# Minibinder design against a DUF2642 domain-containing protein from Bacillales

The target is a DUF2642 domain-containing protein from Bacillales, and the sequence shown may be one domain of it.

Target sequence: MYTNPSQHQGQQGQPIHHGQHVPYGHQQGHHVIYQADGSWQPLLKQQRDHIWGTLHPHIGHTIRVTNIDGHTHEGVLAHVDGQHAYLHVNPHGHYYPGHPQQGQHRALFSQAASNQILTLVLYELLVITLLYL

Starting binder, a 92-residue minibinder: SDDDVSDADVERMTFDEYMRRYAAALKRVYAALANGDPVGALAIARANIRLARRMRRKSSDPALIEPYLRYWKLLHVATARENGLPADVPAQ

A model of the two together, with the target as the first chain:
């Protein structure tokens, strides 16, 4: 069922193109099916940029993060770009309590650990804690 | 590897370009480790320690570069020790 009475708005693009004589249902175009409140874009960008600035100085540090789903991850911050943080994690937890940074880092850089990079979306991060300063 | 960046390229390199090179180099290290090639991973790490030091030296804000240098040194030492290889990294 493609013909919805709300169709007057469904054609908000008002795109009268070269095919103006084309029947209404044959126009080649896109229509918006969801649009967030206009205020969200600058707020989300500000949050993302703020989290980048908070994380960037701590590349190479061990951190704990908690996201909007309540999931908590620990690992070495390997990189942060404009959209994501990349956390090198040890899936088996802490490795070496007597040498926290050295022991944990040794386990993270084995052949088995090379596939343990978590990609985290910056604006989903709620709590960031520095560990083992 | 002798794929060090030329002095002219370092002088022209922006921070954004350095970040892209850093990300690409990390992918190469992780691929080498996944393929059982820690010697190759260490070679990449050493080349990137040299690049990070050159970028820090030329940068008007060395604090932007320092975290990457810290990570490369950590990666080099930890990878070498985990694989029974020499872990020495120049202090500077």
């Amino acid at each position: 069922m493609y013909t919805n009475p709300s169709q007057h708005q469904g054609q908000q693009g008002q795109p009268i193109h070269h095919g103006q004589h084309v029947p209404y249902g044959h126009q080649q175009g896109h229509h918006v099916i969801y649009q967030a409140d206009g205020s969200w874009q600058p707020l989300l960008k500000q949050q993302r940029d703020h989290i980048w600035g908070t994380l960037h100085p701590h590349i190479g540090h061990t951190i704990r993060v908690t996201n909007i789903d309540g999931h908590t991850h620990e690992g070495v911050l390997a990189h942060v770009d404009g959209q994501h943080a990349y956390l090198h994690v040890n899936p088996h937890g802490h490795y070496y309590p007597g040498h926290p940074q050295q022991g944990q880092h040794r386990a993270l850089f084995s052949q088995a650990a090379s596939n343990q990079i978590l990609t985290l979306v910056l604006y989903e991060l709620l709590v960031i804690t520095l560990l083992y300063l | 590897s002798d794929d060090d960046v030329s002095d002219a390229d370092v002088e022209r390199m922006t921070f954004d370009e350095y970040m892209r090179r850093y990300a690409a180099a990390l992918k190469r290290v992780y691929a080498a480790l996944a393929n059982g090639d820690p010697v190759g991973a260490l070679a990449i790490a050493r080349a990137n320690i040299r690049l990070a030091r050159r970028m820090r030296r030329k940068s008007s804000d060395p604090a932007l570069i320092e975290p990457y240098l810290r990570y490369w040194k950590l990666l080099h030492v930890a990878t070498a020790r985990e694989n029974g290889l020499p872990a020495d990294v120049p202090a500077q």

Structures and outcomes here are all computed, not measured: each effect comes from comparing how a structure prediction model rates the interface before and after a change, and whether any design really binds is unknown.

## 1. Histidine in place of Arg81

The reference, meaning the best design so far, is at first the starting design. Trial 1 makes one substitution on binder helix 4, histidine in place of Arg81, and it is predicted to bind better. Arg81 only grazes target Arg106, while His81 packs against that residue and hydrogen-bonds to it. A likely reason is that two positively charged arginines repel each other, and histidine eases this. His81 is carried forward into the new reference.

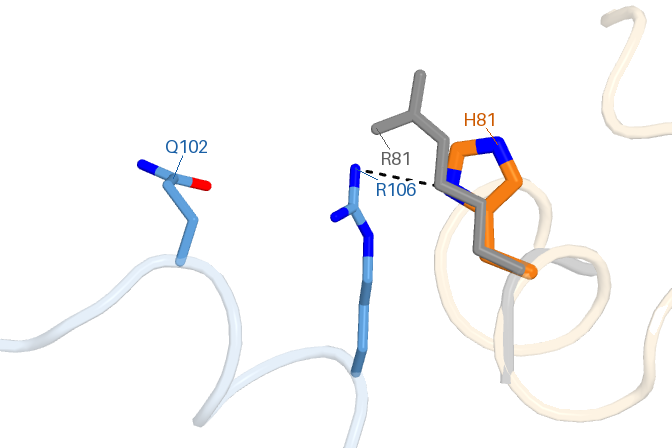
Close-up of histidine in place of Arg81, with the old side chain in gray, the new one in orange, and target residues Gln102 and Arg106 in blue. These views use one predicted model apiece and draw its polar contacts as dashes; the text counts only contacts that most of the models share.

## 2. Phenylalanine in place of Tyr22

This substitution on helix 2 is expected to reduce affinity sharply, and the reference stays as it was. In the reference, the Tyr22 side chain hydrogen-bonds to the backbone of target Ala78 and packs on target His79. With Phe22, the model no longer settles on a trustworthy placement. Phenylalanine keeps the ring but lacks the hydroxyl, so the lost hydrogen bond is the probable cause.

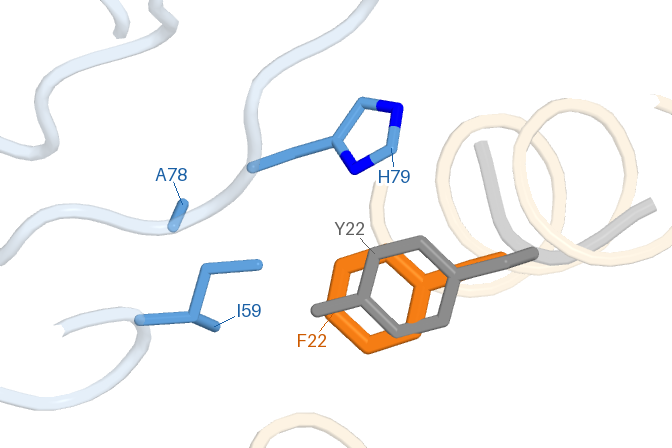
Close-up of phenylalanine in place of Tyr22, with target residues Ile59, Ala78 and His79.

## 3. Serine in place of Arg70

Serine at this helix 4 position is computed to be strongly unfavorable, so Arg70 stays. The arginine side chain hydrogen-bonds to the backbone of target Pro57 and Ile59, and it also bonds to and packs on target His61. The serine variant gives no dependable pose. Serine is probably too short to replace a long side chain that serves several target residues at once.

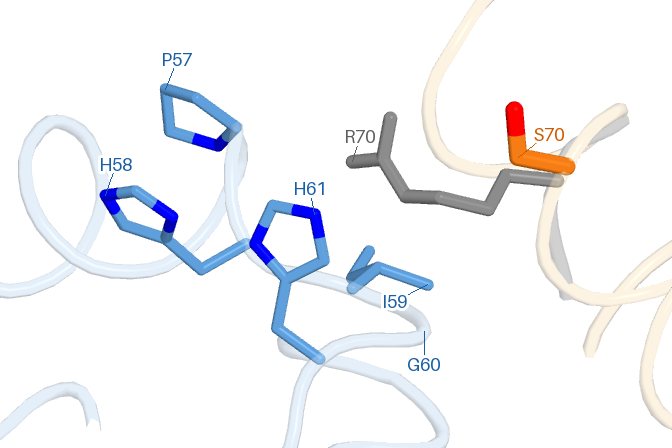
Close-up of serine in place of Arg70, laid onto the earlier design's pose, with target residues Pro57, His58, Ile59, Gly60 and His61.

## 4. Glutamine in place of Glu82

Trial 4 exchanges an acid for its neutral look-alike on helix 4. The substitution is predicted to be highly deleterious, and the reference is unchanged. Glu82 packs on target Ser110, and the glutamine variant has no reliable placement. The two side chains are nearly the same size, so the missing negative charge is the natural suspect, perhaps because target Arg106 lies nearby. The contacts alone do not settle the matter.

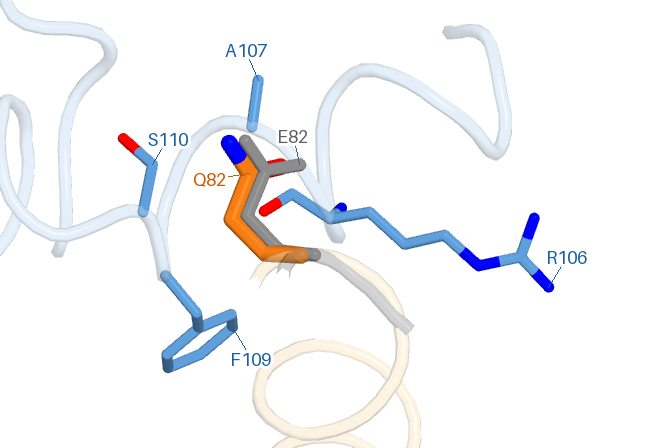
Close-up of glutamine in place of Glu82, laid onto the earlier design's pose, with target residues Arg106, Ala107, Phe109 and Ser110.

## 5. Leucine in place of Ala63

Here a small helix 4 residue becomes a larger one, and the result is predicted to bind much worse. The reference keeps Ala63, which makes only light contact with target His56. Once leucine is in place, the predicted complex loses its confident arrangement. The added bulk may not fit at this position, though the sparse contacts offer little to confirm it.

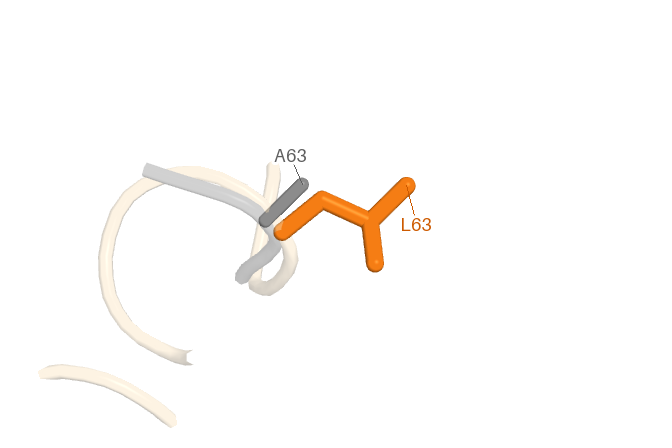
Close-up of leucine in place of Ala63, laid onto the earlier design's pose, with no target residue close enough to be drawn.

## 6. Arginine in place of Tyr22

Position 22 is tested again, this time with a long, charged side chain. Arginine is expected to reduce affinity severely, and Tyr22 remains in the reference. At stake are the same hydrogen bond to the backbone of target Ala78 and the same packing on target His79, and again no credible pose emerges. Arginine can form hydrogen bonds but has no aromatic ring. Together with trial 2, this suggests that the position needs both the ring and the hydroxyl.

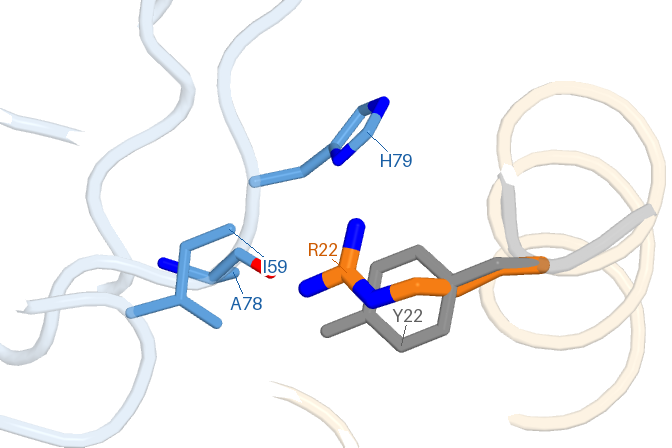
Close-up of arginine in place of Tyr22, laid onto the earlier design's pose, with target residues Ile59, Ala78 and His79.

## 7. Phenylalanine in place of Leu33

This helix 2 substitution is computed to be unfavorable, and the reference does not change. Leu33 lightly touches target Phe109, Gln111 and Ser114. Phe33 packs more firmly, on target Phe109 and Ala112, yet the design is still rated lower. More contact at one position is evidently no guarantee of a better interface. The larger ring may carry a cost elsewhere that the contacts do not show.

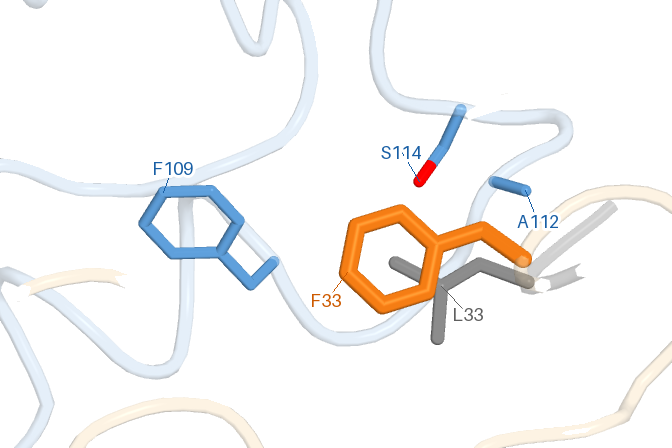
Close-up of phenylalanine in place of Leu33, with target residues Phe109, Ala112 and Ser114.

## 8. Arginine in place of Tyr30, glutamate in place of Leu64 and glutamate in place of Arg70

These three substitutions, one on helix 2 and two on helix 4, are made together. The combination is predicted to bind much worse, and none of it is kept. In the reference, Tyr30 packs on target His88 and Ile117. Leu64 packs on target His56 and bonds to it through its own backbone, and Arg70 makes the hydrogen bonds described in trial 3. The triple variant has no confident pose. Putting charge in place of a greasy leucine and reversing the charge at position 70 are both plausible causes, but the trial cannot separate the three.

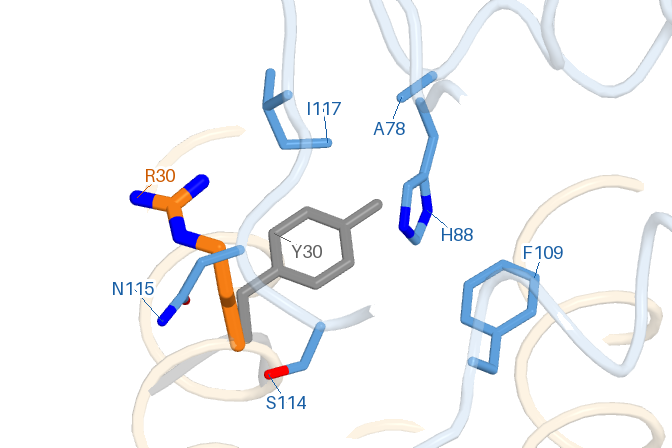
Close-up of arginine in place of Tyr30, laid onto the earlier design's pose, with target residues Ala78, His88, Phe109, Ser114, Asn115 and Ile117.

## 9. Phenylalanine in place of Leu75

Made alone on helix 4, this substitution is predicted to be strongly deleterious, and Leu75 stays in the reference. The leucine packs on target Phe109, and the phenylalanine variant yields no pose worth trusting. Both side chains are hydrophobic, so size is the likelier problem: the bigger ring may not fit in this arrangement of the complex.

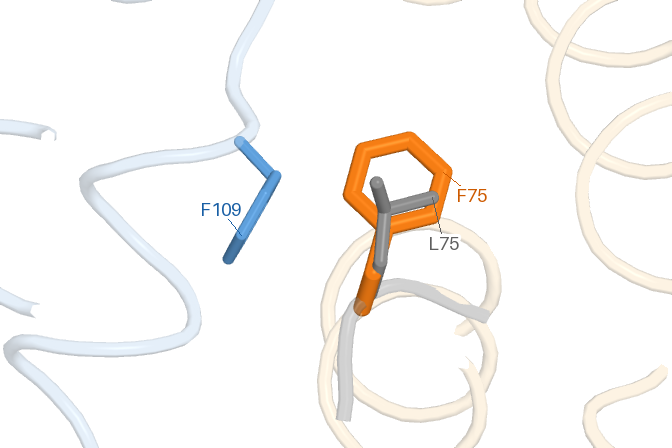
Close-up of phenylalanine in place of Leu75, laid onto the earlier design's pose, with target residue Phe109.

## 10. Histidine in place of Phe15

Histidine at this helix 2 position is expected to reduce affinity greatly, and the reference stands. Phe15 packs on target Trp52 and His56, a pair of aromatic neighbors. With His15, the model finds no firm placement. Histidine is still aromatic but smaller and more polar, so it probably makes a weaker hydrophobic contact here.

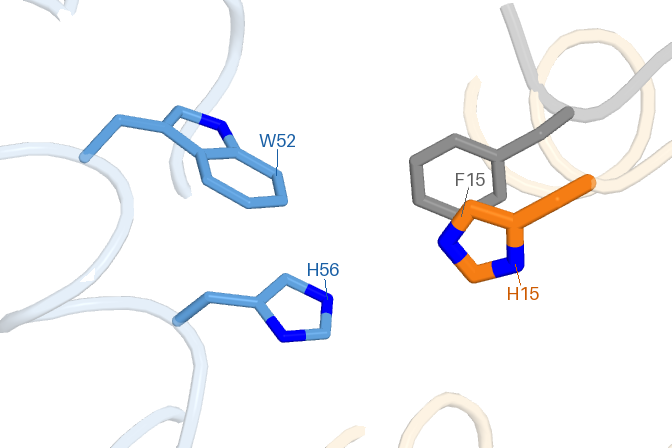
Close-up of histidine in place of Phe15, with target residues Trp52 and His56.

## 11. Threonine in place of Gly36

This loop substitution is predicted to be neutral, and the reference keeps Gly36. The glycine barely reaches target Gln111, and Thr36 has no lasting contact with the target. Elsewhere, binder Tyr30 gains a hydrogen bond to target His88, without a visible benefit overall. Position 36 probably lies too far out on the interface to matter much.

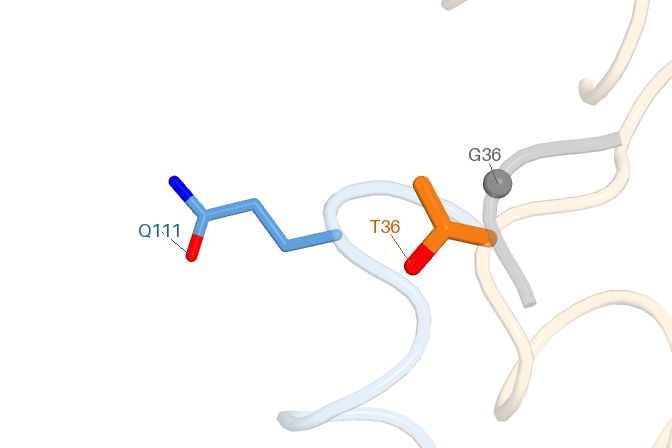
Close-up of threonine in place of Gly36, with target residue Gln111.

## 12. Phenylalanine in place of Tyr30, phenylalanine in place of Leu75 and serine in place of Ala78

The three substitutions are made together, and the combination is predicted to bind better. All three join His81 in the new reference.

The binder shifts on the target. Phe30 packs on target His88, Asn115, Gln116 and Ile117, a wider set than Tyr30 had. Phe75 leaves target Phe109 and lightly touches His88. Binder Ser78 packs on target Pro97 and hydrogen-bonds to the backbone of Gly98, where Ala78 had packed on target Arg106 and Phe109. Glu82 gains a hydrogen bond to target Asn115, and Tyr22 now also packs on target Ala78. In exchange, Phe15 loses Trp52, Pro67 loses His56 and Tyr71 loses Ile59.

Serine's hydroxyl allows a hydrogen bond that alanine cannot make, but the gain belongs to the set. Phe75 failed alone in trial 9, so its effect seems to depend on its surroundings.

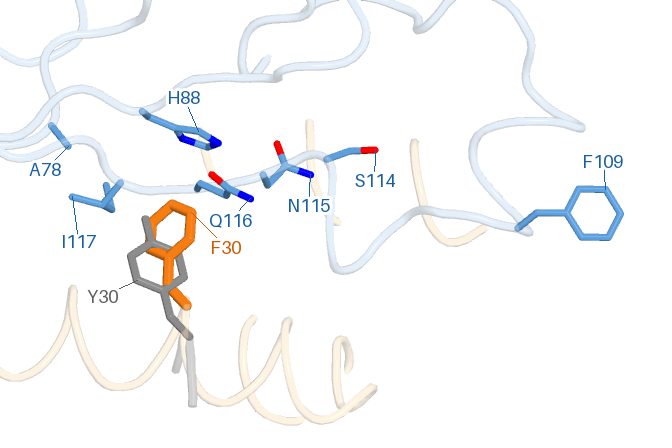
Close-up of phenylalanine in place of Tyr30, with target residues Ala78, His88, Phe109, Ser114, Asn115, Gln116 and Ile117.

## 13. Phenylalanine in place of Leu33

The substitution from trial 7 returns in the shifted complex. It is computed to be strongly unfavorable, a larger penalty than before, and Leu33 stays. Leucine here just brushes target Asn115, whereas Phe33 packs on target Gln111. Meanwhile Phe30 loses its packing on Asn115, and Glu82 loses its hydrogen bond to the same residue. The larger ring probably disturbs these neighbors.

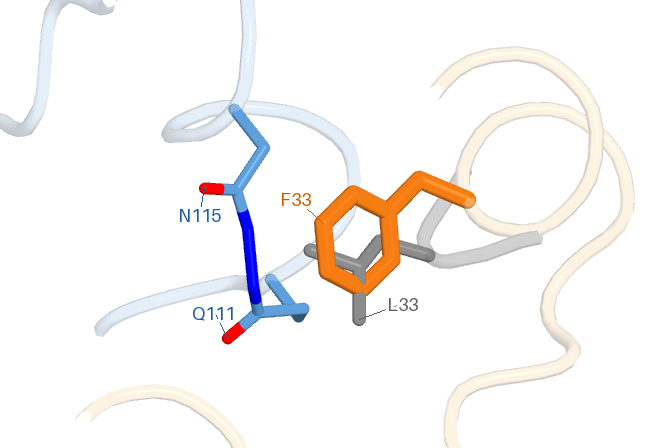
Close-up of phenylalanine in place of Leu33, with target residues Gln111 and Asn115.

## 14. Isoleucine in place of Ala34

On helix 2, isoleucine is predicted to bind worse, so Ala34 is retained. The alanine has no steady contact with the target, and Ile34 adds only a faint one with Gln111. The pose shifts: Leu26 gains packing on target His79, while Glu82 loses its hydrogen bond to Asn115. Extra bulk at a position with little to hold may be what moves the binder.

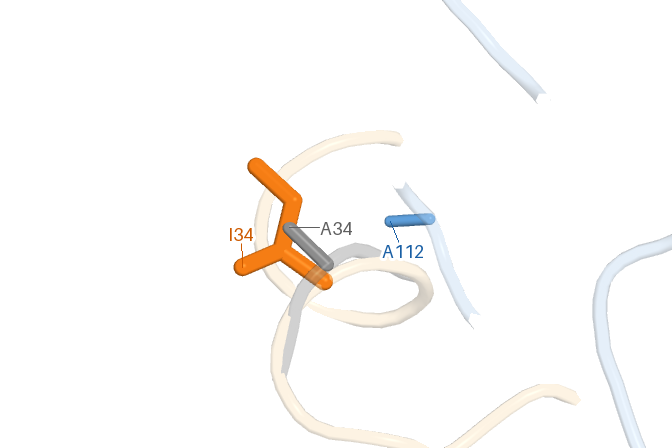
Close-up of isoleucine in place of Ala34, with target residue Ala112.

## 15. Serine in place of Met19

This helix 2 substitution is expected to enhance affinity, and Ser19 is carried forward into the new reference. Met19 has only slight contact with target Trp52 and His79, and Ser19 keeps just a slight contact with His79. The contacts therefore do not explain the gain. One possibility is that a large greasy side chain with so little to pack against is better replaced by a small polar one.

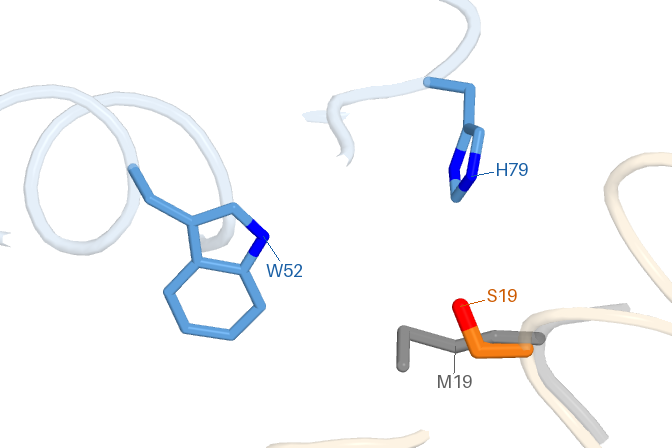
Close-up of serine in place of Met19, with target residues Trp52 and His79.

## 16. Tyrosine in place of Phe30

This trial reverses one of the three substitutions from trial 12 and leaves the others in place. It is predicted to be highly deleterious, and Phe30 stays. Tyr30 keeps its packing on target Ile117 but loses His88, Asn115 and Gln116. The pose shifts as well: Tyr22 no longer packs on target Ala78, Arg70 no longer packs on Gly60, and Tyr71 gives up a hydrogen bond to His88 while gaining packing on Ile59. The only chemical difference is a hydroxyl, which seems unwelcome here in the current arrangement.

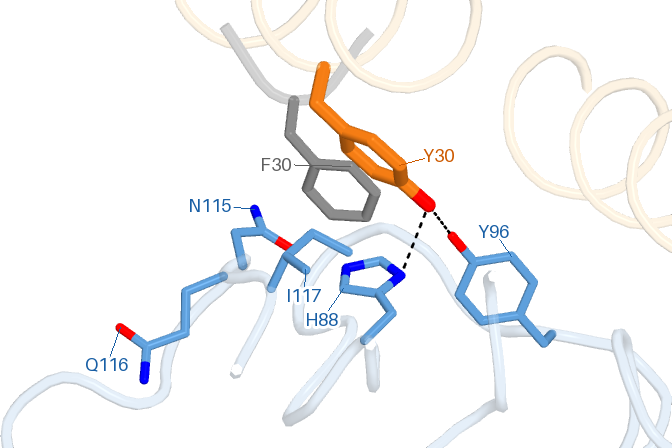
Close-up of tyrosine in place of Phe30, with target residues His88, Tyr96, Asn115, Gln116 and Ile117.

## 17. Glutamine in place of Tyr71

Glutamine at this helix 4 position is expected to reduce affinity drastically, and the reference is unchanged. Tyr71 packs on target Gly60, Val76 and Ala78 and hydrogen-bonds to target His88. The glutamine variant has no well-defined pose. Glutamine is polar but has no ring, so it probably cannot replace the tyrosine's broad packing.

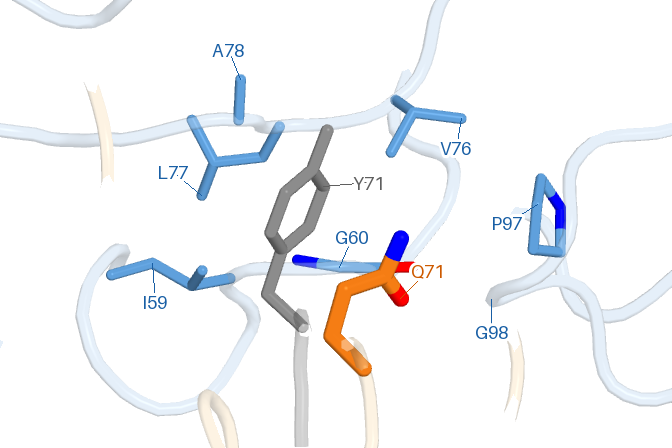
Close-up of glutamine in place of Tyr71, with target residues Ile59, Gly60, Val76, Leu77, Ala78, Pro97 and Gly98.

## 18. Glutamine in place of Ala34, glutamate in place of Ala43 and arginine in place of His81

Made together, these substitutions are predicted to be neutral, and none is adopted. Gln34 lightly touches target Asn115, and neither Glu43 nor Arg81 has a steady contact. In the current pose His81 has none either, which may be why restoring arginine costs nothing visible. Small effects that cancel out cannot be excluded.

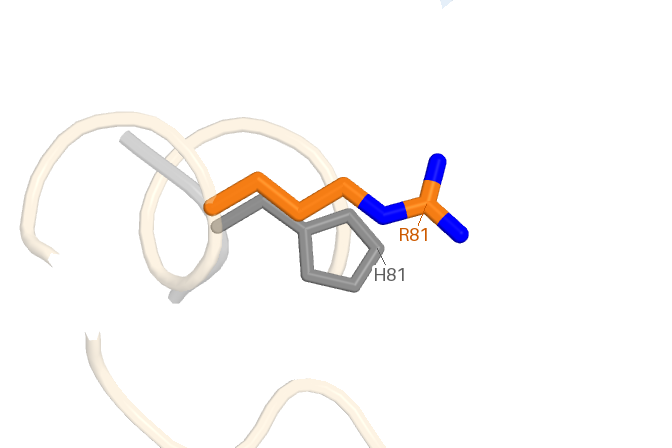
Close-up of arginine in place of His81, with no target residue close enough to be drawn.

## The final design

The best design overall is the reference set in trial 15. It carries Ser19, Phe30, Phe75, Ser78 and His81, and it is predicted to bind far better than the starting design.

Final binder sequence: SDDDVSDADVERMTFDEYSRRYAAALKRVFAALANGDPVGALAIARANIRLARRMRRKSSDPALIEPYLRYWKLFHVSTAHENGLPADVPAQ

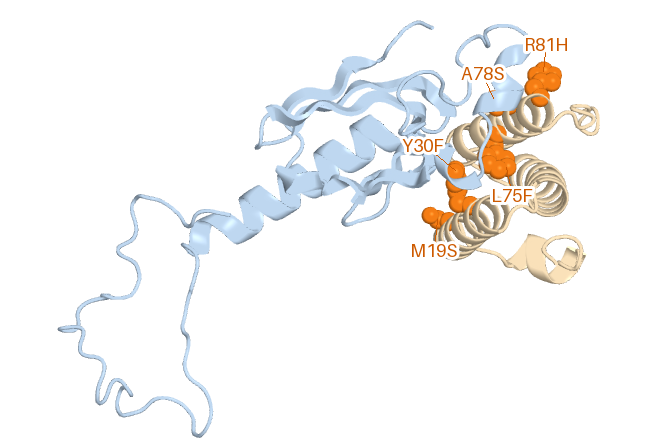
The whole final complex, with the target in pale blue, the binder in pale orange, and the side chains that differ from the start as orange spheres.

## What this target wants from a binder

The predictions favor a binder whose helices 2 and 4 combine aromatic packing with a few well-placed polar groups. Tyr22 and Tyr71 stand out. Position 22 appears to need both ring and hydroxyl, since neither phenylalanine nor arginine suffices, and position 71 does not tolerate glutamine. Position 30 favors phenylalanine over tyrosine in the final arrangement, facing target His88, Asn115, Gln116 and Ile117. Phe15 is best left as a hydrophobic ring against target His56.

Among polar positions, Arg70 calls for a long, positively charged side chain that reaches the backbone of target Pro57 and Ile59; serine fails there, and glutamate fails as part of a set. Glu82 favors its acid over glutamine, at least in the early pose where that was tested. Ser78 gains a hydrogen bond to the backbone of target Gly98, but its own share of the benefit is unproven, as is that of Phe75, which fails without its partners.

The predictions advise against added bulk at positions 33 and 63, and against isoleucine at 34. A small polar residue is favored at position 19. Positions 36, 43 and 81 look more forgiving in the contexts tested, although 43 was changed only in company. The broader lesson is that extra contact does not by itself improve a design: what counts is whether a new side chain leaves the rest of the interface in place.